Biochemist: The target is a bacterial peptidyl-prolyl cis-trans isomerase: MVTIEMENGSMIKIELYPAIAPQTVKNFVSLVSQGFYDGLIFHRVIPGFMIQGGDPNGTGMGGSKQTIPGEFSGNGFNNDLKHDRGIISMARTSAPNSASSQFFIVVKAASHLDGQYAAFGKVIEGMGEVDRIVSVPKGRGDKPLEDQKMGKVTIKP

The starting minibinder is: GFEFDENDTPDIRKQKEKIYEKFKELKEKADEFEEDPGDEEVLDEIYDILDEIYKLIRKLFKDHPEVKLSSILRGMEKIGVDLIHFPLIQ

Predicted starting complex, target first:
Amino acid sequence: MVTIEMENGSMIKIELYPAIAPQTVKNFVSLVSQGFYDGLIFHRVIPGFMIQGGDPNGTGMGGSKQTIPGEFSGNGFNNDLKHDRGIISMARTSAPNSASSQFFIVVKAASHLDGQYAAFGKVIEGMGEVDRIVSVPKGRGDKPLEDQKMGKVTIKP
Amino acid sequence: GFEFDENDTPDIRKQKEKIYEKFKELKEKADEFEEDPGDEEVLDEIYDILDEIYKLIRKLFKDHPEVKLSSILRGMEKIGVDLIHFPLIQ
């Protein structure tokens, strides 16, 4: 279980599904264990859709150095997890094998993403905080006007 | 040329063409930003282009709900927009 403690003290708890997306979960757990996500922001928020974060540069163009294979059916990998509310999934460029550290949490079911993004877990507590983050005032590029910062991201067995 | 599907109607092709022209602009600005990552003006331009892309994509899916996201992702990949991470909005 991964816990995102926001800078304001609110917590988002996420269950991971290694049997569904093994390389994705392995990579995410590794980054969490290294403290990679500590201090990073949700740089893109879209009401009725999702919140996106995990870029150390906070621009949408950065990430960790190592990419992972795209674990979704459009890339030939059997992953049947639907992008329902609360699902965590990997952001990527248009290249199927380009995900590294950026992820998003689905606020409202987004079936157009099914088979095209590697869903790998689900929020089990704290969707109220996700709903708050997605509704904050935002500027160009859907970036929150005030940083929505992950203070500390931890993992428990 | 731009990436189209065999069954795209003329209107789908027209709307995709507008989106793909913006992907080309996005690629040029993203490449500029990579060369000078401290350039806040270029970053603002990237975000303005992204905002316009999202509007065009939303309109395409609203007008033609049969269009698949994979079609847009293939077109983006062919143009070479490879720096920006997202899921695309519908």
């Amino acid at each position: 279980m991964v816990t995102i403690e926001m800078e304001n003290g609110s917590m988002i708890k996420i269950e991971l599904y290694p049997a569904i997306a093994p390389q994705t979960v392995k990579n995410f757990v590794s980054l969490v264990s290294q403290g990679f996500y500590d201090g990073l922001i949700f740089h893109r928020v879209i009401p009725g859709f999702m919140i996106q974060g995990g870029d150390p540069n906070g621009t949408g163009m950065g990430g960790s150095k190592q990419t992972i294979p795209g674990e979704f059916s459009g890339n030939g990998f059997n992953n049947d997890l639907k992008h329902d509310r609360g699902i965590i999934s990997m952001a990527r460029t248009s290249a199927p094998n380009s995900a590294s550290s950026q992820f998003f949490i689905v606020v409202k079911a987004a079936s157009h993403l099914d088979g095209q993004y590697a869903a790998f877990g689900k929020v089990i507590e704290g969707m109220g905080e996700v709903d708050r983050i997605v509704s904050v005032p935002k500027g160009r590029g859907d970036k929150p006007l005030e940083d929505q910062k992950m203070g500390k991201v931890t993992i428990k067995p | 040329g731009f990436e189209f599907d065999e069954n795209d109607t003329p209107d789908i092709r027209k709307q995709k063409e507008k989106i793909y022209e913006k992907f080309k602009e996005l690629k040029e600005k993203a490449d500029e930003f990579e060369e000078d990552p401290g350039d806040e003006e270029v970053l603002d331009e990237i975000y303005d282009i992204l905002d316009e892309i999202y509007k065009l994509i939303r309109k395409l899916f609203k007008d033609h709900p049969e269009v698949k996201l994979s079609s847009i992702l293939r077109g983006m990949e062919k143009i070479g927009v490879d720096l920006i991470h997202f899921p695309l909005i519908q």

Structural biologist: Every structure and outcome here is a computed prediction, not a measurement.

Biochemist: What does Ile89Tyr do in the binder's terminal loop, where isoleucine rests on target Phe49?

Structural biologist: Predicted affinity holds steady, so the parent sequence stays. Tyrosine reaches target Ile46 as well, with no evident benefit.

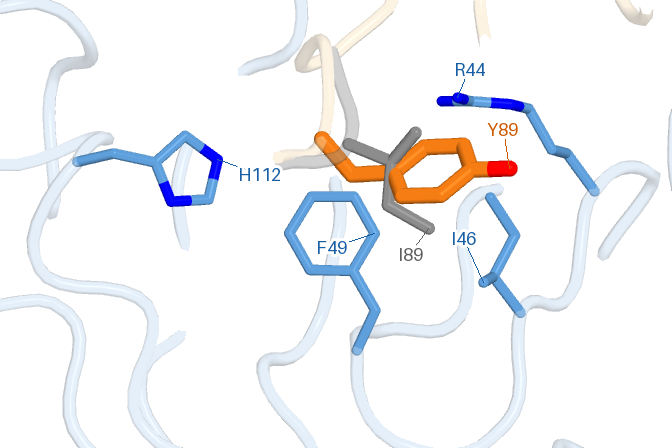
Ile89Tyr near target Ile46 and Phe49, with the old side chain gray, the new one orange and target residues blue. These views use one predicted model apiece and draw its polar contacts as dashes; the discussion ignores those that don't recur across predictions.

Biochemist: And Val81Asn with Ile84Ala, in the same loop? Val81's backbone hydrogen-bonds to target Ser94, while Ile84 lies against target Met61.

Structural biologist: The modelled interface is about as good, and neither is kept. Asparagine bonds to target Thr93 instead and alanine still meets Met61, perhaps an even trade.

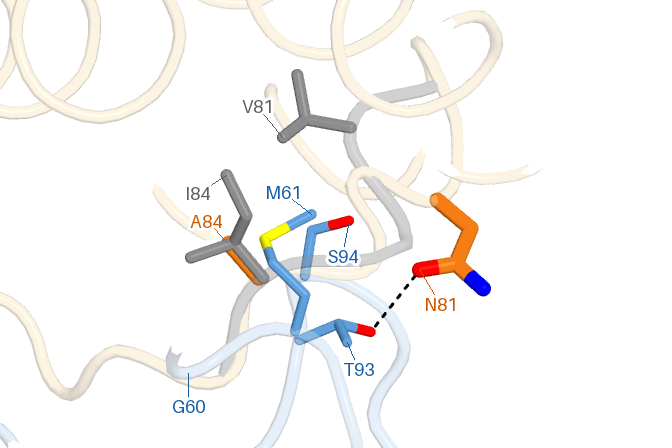
Val81Asn and Ile84Ala with target Met61, Thr93 and Ser94.

Biochemist: Helix 2 takes Tyr47Trp and Asp51Val. Tyr47 hydrogen-bonds to the target's Thr59 backbone and touches its Arg140 and Gly141; Asp51 bonds to the Gly141 backbone, near target Asp142.

Structural biologist: This variant is expected to be a far weaker binder and is dropped. Tryptophan keeps only the packing, and valine makes no lasting contact. Extra bulk or lost polarity may be responsible, but the two substitutions cannot be separated.

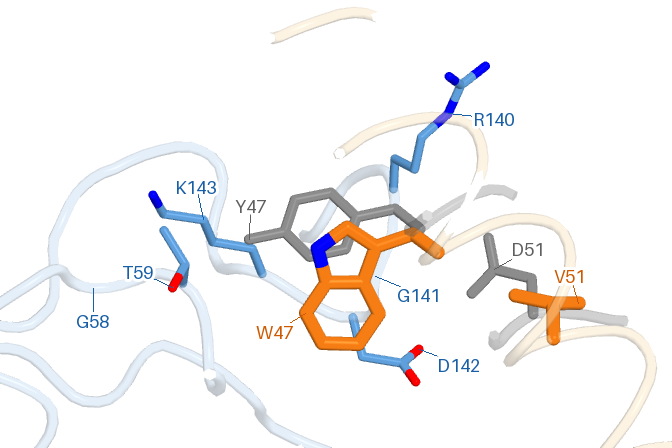
Tyr47Trp and Asp51Val with target Thr59, Arg140, Gly141 and Asp142.

Biochemist: What about Leu73Arg in helix 3? Leucine just grazes target Arg92, Ser94, Gln116 and Tyr117.

Structural biologist: The modelled interface deteriorates sharply, so leucine stays. Arginine finds no stable partner, binder Tyr54 loses its bond to target Arg44, and helix 3 loses contacts with Ser94. A hydrophobic side chain probably helps seat this helix.

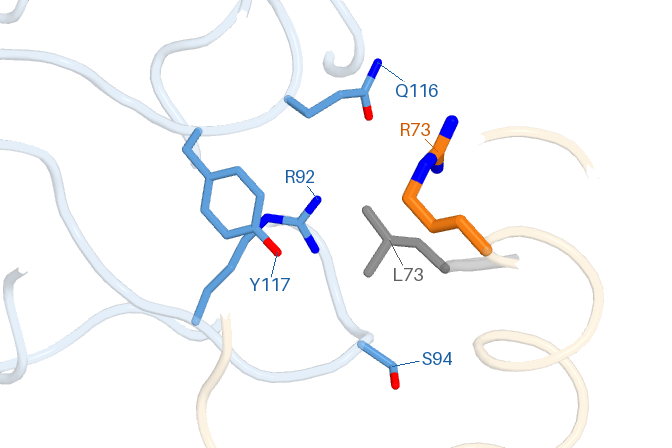
Leu73Arg with target Arg92, Ser94, Gln116 and Tyr117.

Biochemist: Suppose that leucine changes by Leu73Gln, alongside Ile89Leu at the contact with target Phe49?

Structural biologist: The pair is expected to reduce affinity and is discarded. Leu89 retains Phe49, but Gln73 only brushes target Tyr117, and binder Glu77 loses its backbone bond to target Ser94. Polarity at 73 is the likelier cause.

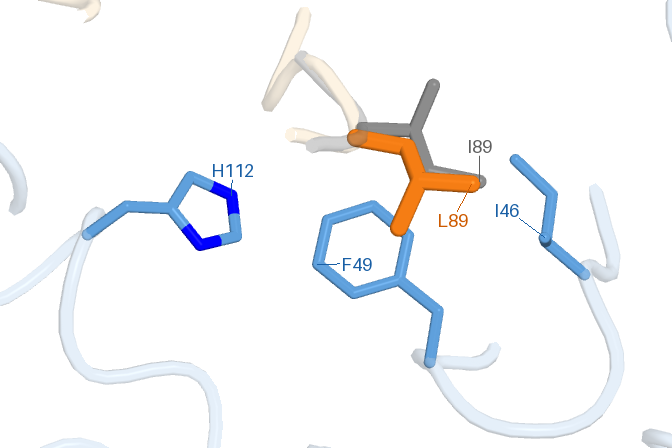
Ile89Leu beside target Ile46 and Phe49.

Biochemist: Ile89Leu also comes with Met76Leu, where the helix 3 methionine leans on target Ser94. What then?

Structural biologist: Predicted binding is essentially unchanged, and the parent sequence stands. Leu76 scarcely reaches Ser94, while Leu89 holds target Phe49. That strengthens the suspicion against Gln73.

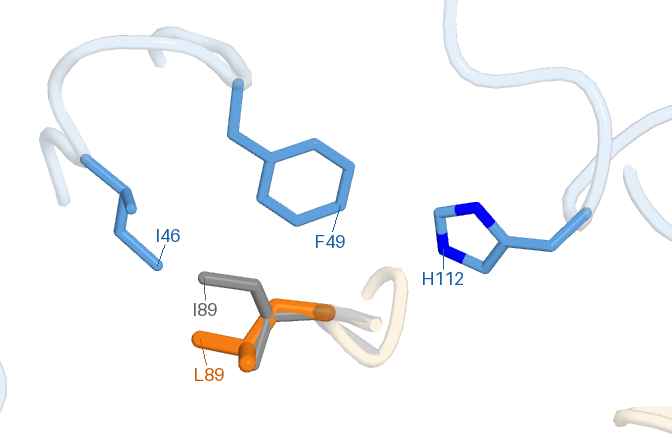
Ile89Leu with target Ile46, Phe49 and His112.

Biochemist: How about Glu77Ser with Ile89Gln? Glu77 touches target Ser94 and bonds to it through the backbone; Ile89 has its Phe49 contact.

Structural biologist: The modelled interface neither improves nor deteriorates, so both are left behind. The new residues preserve those contacts, suggesting that neither original side chain is essential.

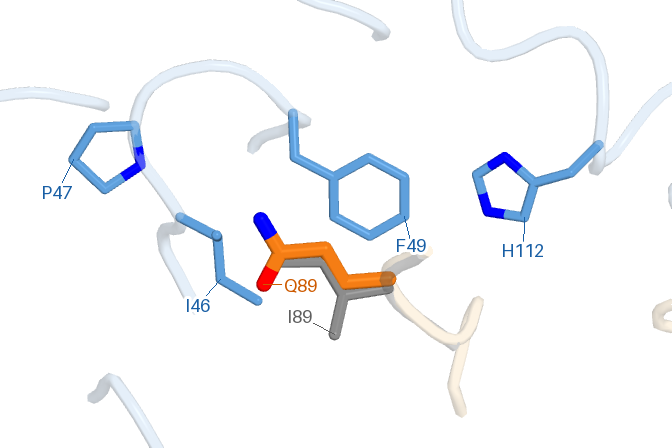
Ile89Gln near target Ile46, Pro47 and Phe49.

Biochemist: And Ile89Pro, at that same contact with target Phe49?

Structural biologist: It is expected to enhance affinity and joins the parent sequence. Proline still sits on Phe49, and binder Glu77 picks up target Ala95, as it also does in variants that bring no gain. The ring may instead help by stiffening the loop in its bound shape.

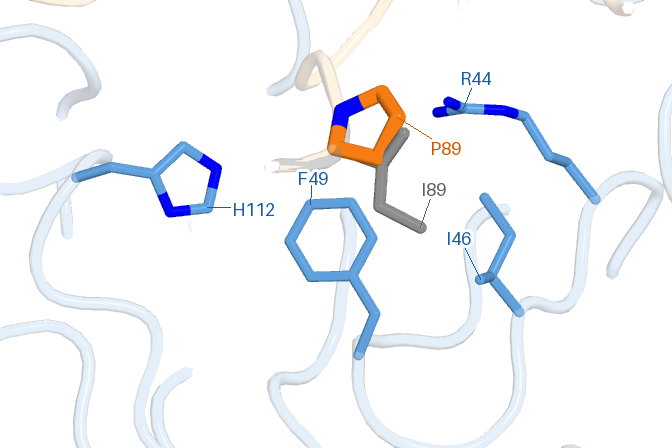
Ile89Pro with target Arg44, Ile46 and Phe49.

Biochemist: What follows from Leu69Tyr with Ile84Val? Leu69, in helix 3, touches target His112, and Ile84 touches target Met61.

Structural biologist: The modelled interface improves, and both carry forward. Tyrosine spreads across target His112, Leu113 and Tyr117, valine keeps Met61, and binder His85 gains a bond to the target's Gly60 backbone. The broader aromatic contact plausibly helps, though neither substitution appears alone.

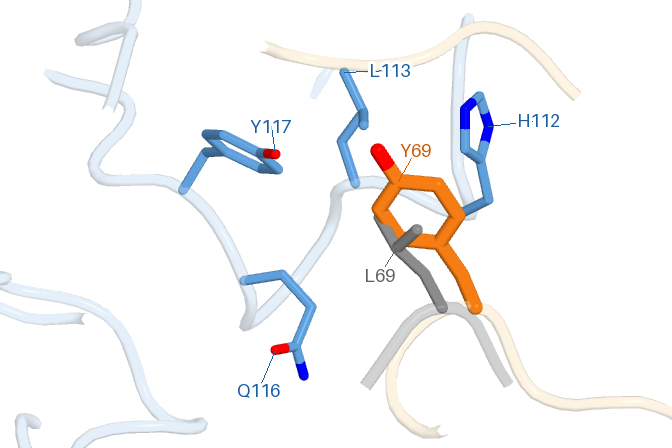
Leu69Tyr with target His112, Leu113 and Tyr117.

Biochemist: Next come Leu50Glu and Leu83Lys. Leu50, in helix 2, has no consistent target contact, and loop residue Leu83 skims target Gly60, Met61 and Thr93.

Structural biologist: This is expected to be a stronger binder and becomes the parent sequence. Glu50 hardly reaches target Gly141, Lys83 skims the same residues, and binder Tyr47 loses its bond to target Thr59. The contacts do not explain the gain.

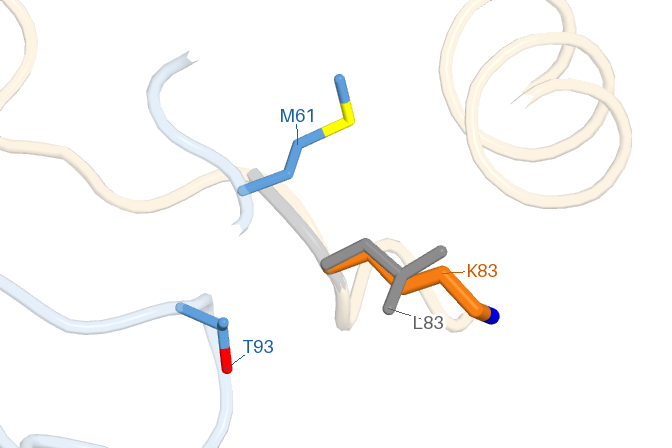
Leu83Lys beside target Met61 and Thr93.

Biochemist: What of Leu43Ala with His85Gln? Leu43, in helix 2, rests on target Thr59. His85 hydrogen-bonds to target Gln52 and Gly60 and nestles against Ala91, Arg92, Thr93 and Gln102.

Structural biologist: Together they are expected to reduce affinity, and neither is kept. Alanine loses Thr59. Glutamine keeps the main-chain bonds but moves its side-chain bond from Gly60 to target Gly62 and gives up Ala91 and Thr93. Poorer packing at either site could account for it.

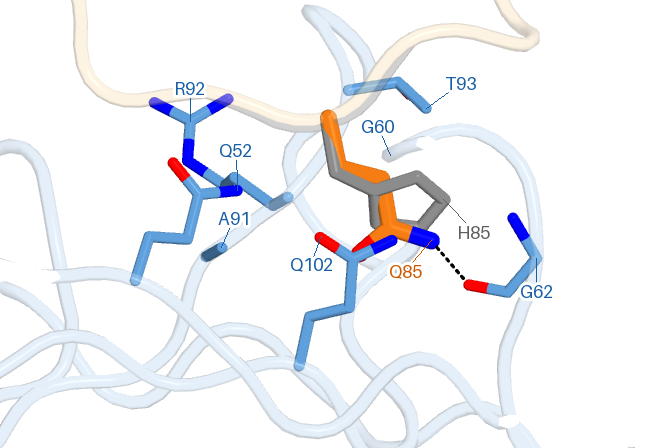
His85Gln with target Gln52, Gly60, Gly62, Ala91 and Thr93.

Biochemist: And Gln90Lys, where the binder's terminal glutamine touches target His112?

Structural biologist: Expected affinity is much the same, so glutamine remains. Lysine keeps that contact, and the loss of a bond between binder Tyr69 and target Tyr117 seems tolerable.

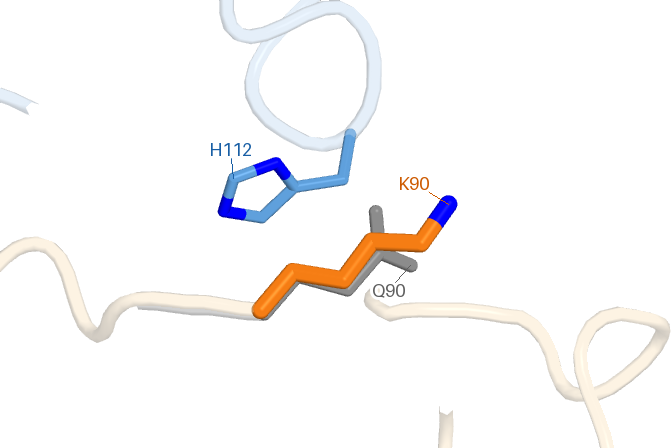
Gln90Lys beside target His112.

Biochemist: How does Phe86Arg fare? This loop residue forms a backbone-to-backbone hydrogen bond with target Arg92.

Structural biologist: The modelled interface deteriorates, so phenylalanine stays. Arginine gains a salt bridge to target Asp142 but presses against the positive target Arg44. The Arg92 bond disappears, as does binder Tyr54's bond to Arg44. Repulsion and a displaced backbone probably outweigh the salt bridge.

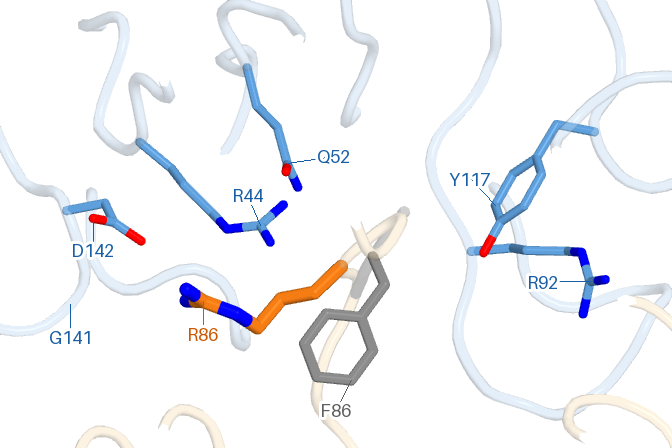
Phe86Arg with target Arg44, Arg92 and Asp142.

Biochemist: What about Phe33Trp with Asp51Ser? Phe33, in helix 1, covers target Thr59 and Met61, and Asp51 bonds to the target's Gly141 backbone.

Structural biologist: Predicted affinity stays level, and the parent sequence is retained. Tryptophan covers the same residues, while serine has no steady contact. The Gly141 bond may be dispensable, perhaps because removing aspartate also relieves repulsion from target Asp142.

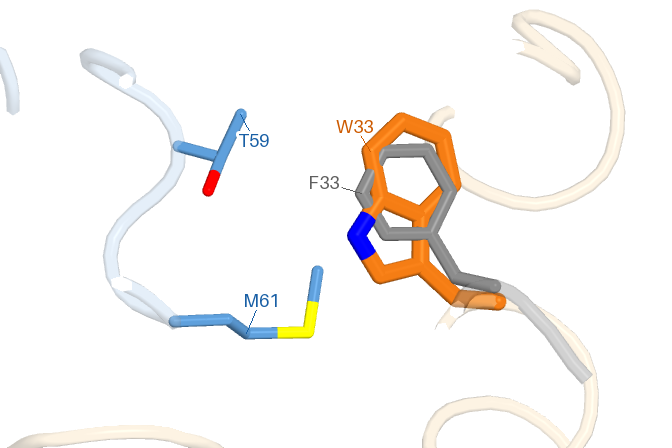
Phe33Trp with target Thr59 and Met61.

Biochemist: And Pro87Ala with Gln90Glu? Pro87 sits among target Phe49, Met50, Phe104, Leu113 and Tyr117, with a backbone bond to target Arg44; Gln90 touches target His112.

Structural biologist: The variant is expected to be a weaker binder and is set aside. Alanine keeps only Phe104 and Tyr117, while glutamate still meets His112 and adds a backbone bond. An underfilled hydrophobic pocket is the likely cause, although the substitutions come together.

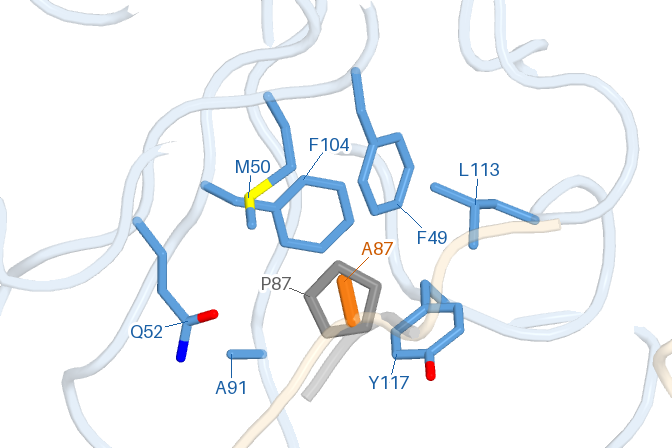
Pro87Ala with target Phe49, Met50, Phe104, Leu113 and Tyr117.

Biochemist: Which design is best overall?

Structural biologist: The one carrying Leu50Glu, Leu69Tyr, Leu83Lys, Ile84Val and Ile89Pro. Its interface is confidently modelled, and it is expected to be a far stronger binder than the starting design: GFEFDENDTPDIRKQKEKIYEKFKELKEKADEFEEDPGDEEVLDEIYDIEDEIYKLIRKLFKDHPEVKYSSILRGMEKIGVDKVHFPLPQ

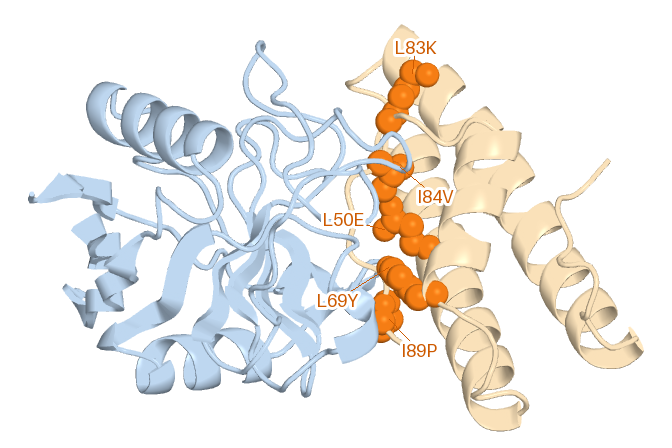
The final complex, with the target pale blue, the binder pale orange and changed side chains as orange spheres.

Biochemist: What does this target want from a binder?

Structural biologist: The predictions favor a loop with histidine at 85 against target Ala91 to Thr93, phenylalanine at 86 bonding through its backbone to target Arg92, proline at 87 filling the hydrophobic pocket, and another proline at 89 on target Phe49.

Around that loop, they favor Leu73 and probably Tyr69 in the binder's helix 3. The best model also keeps binder Tyr47 against target Arg140, salt bridges to that arginine from binder Asp44 and Asp48, and binder Tyr54 bonded to target Arg44. Glu50, Lys83 and Val84 belong to favorable pairs, but their individual roles are unresolved.

The predictions argue against polar or charged residues at 73, arginine at 86, and tryptophan at 47 combined with valine at 51. Smaller side chains at 43 and 87, or a replacement for His85, also look risky.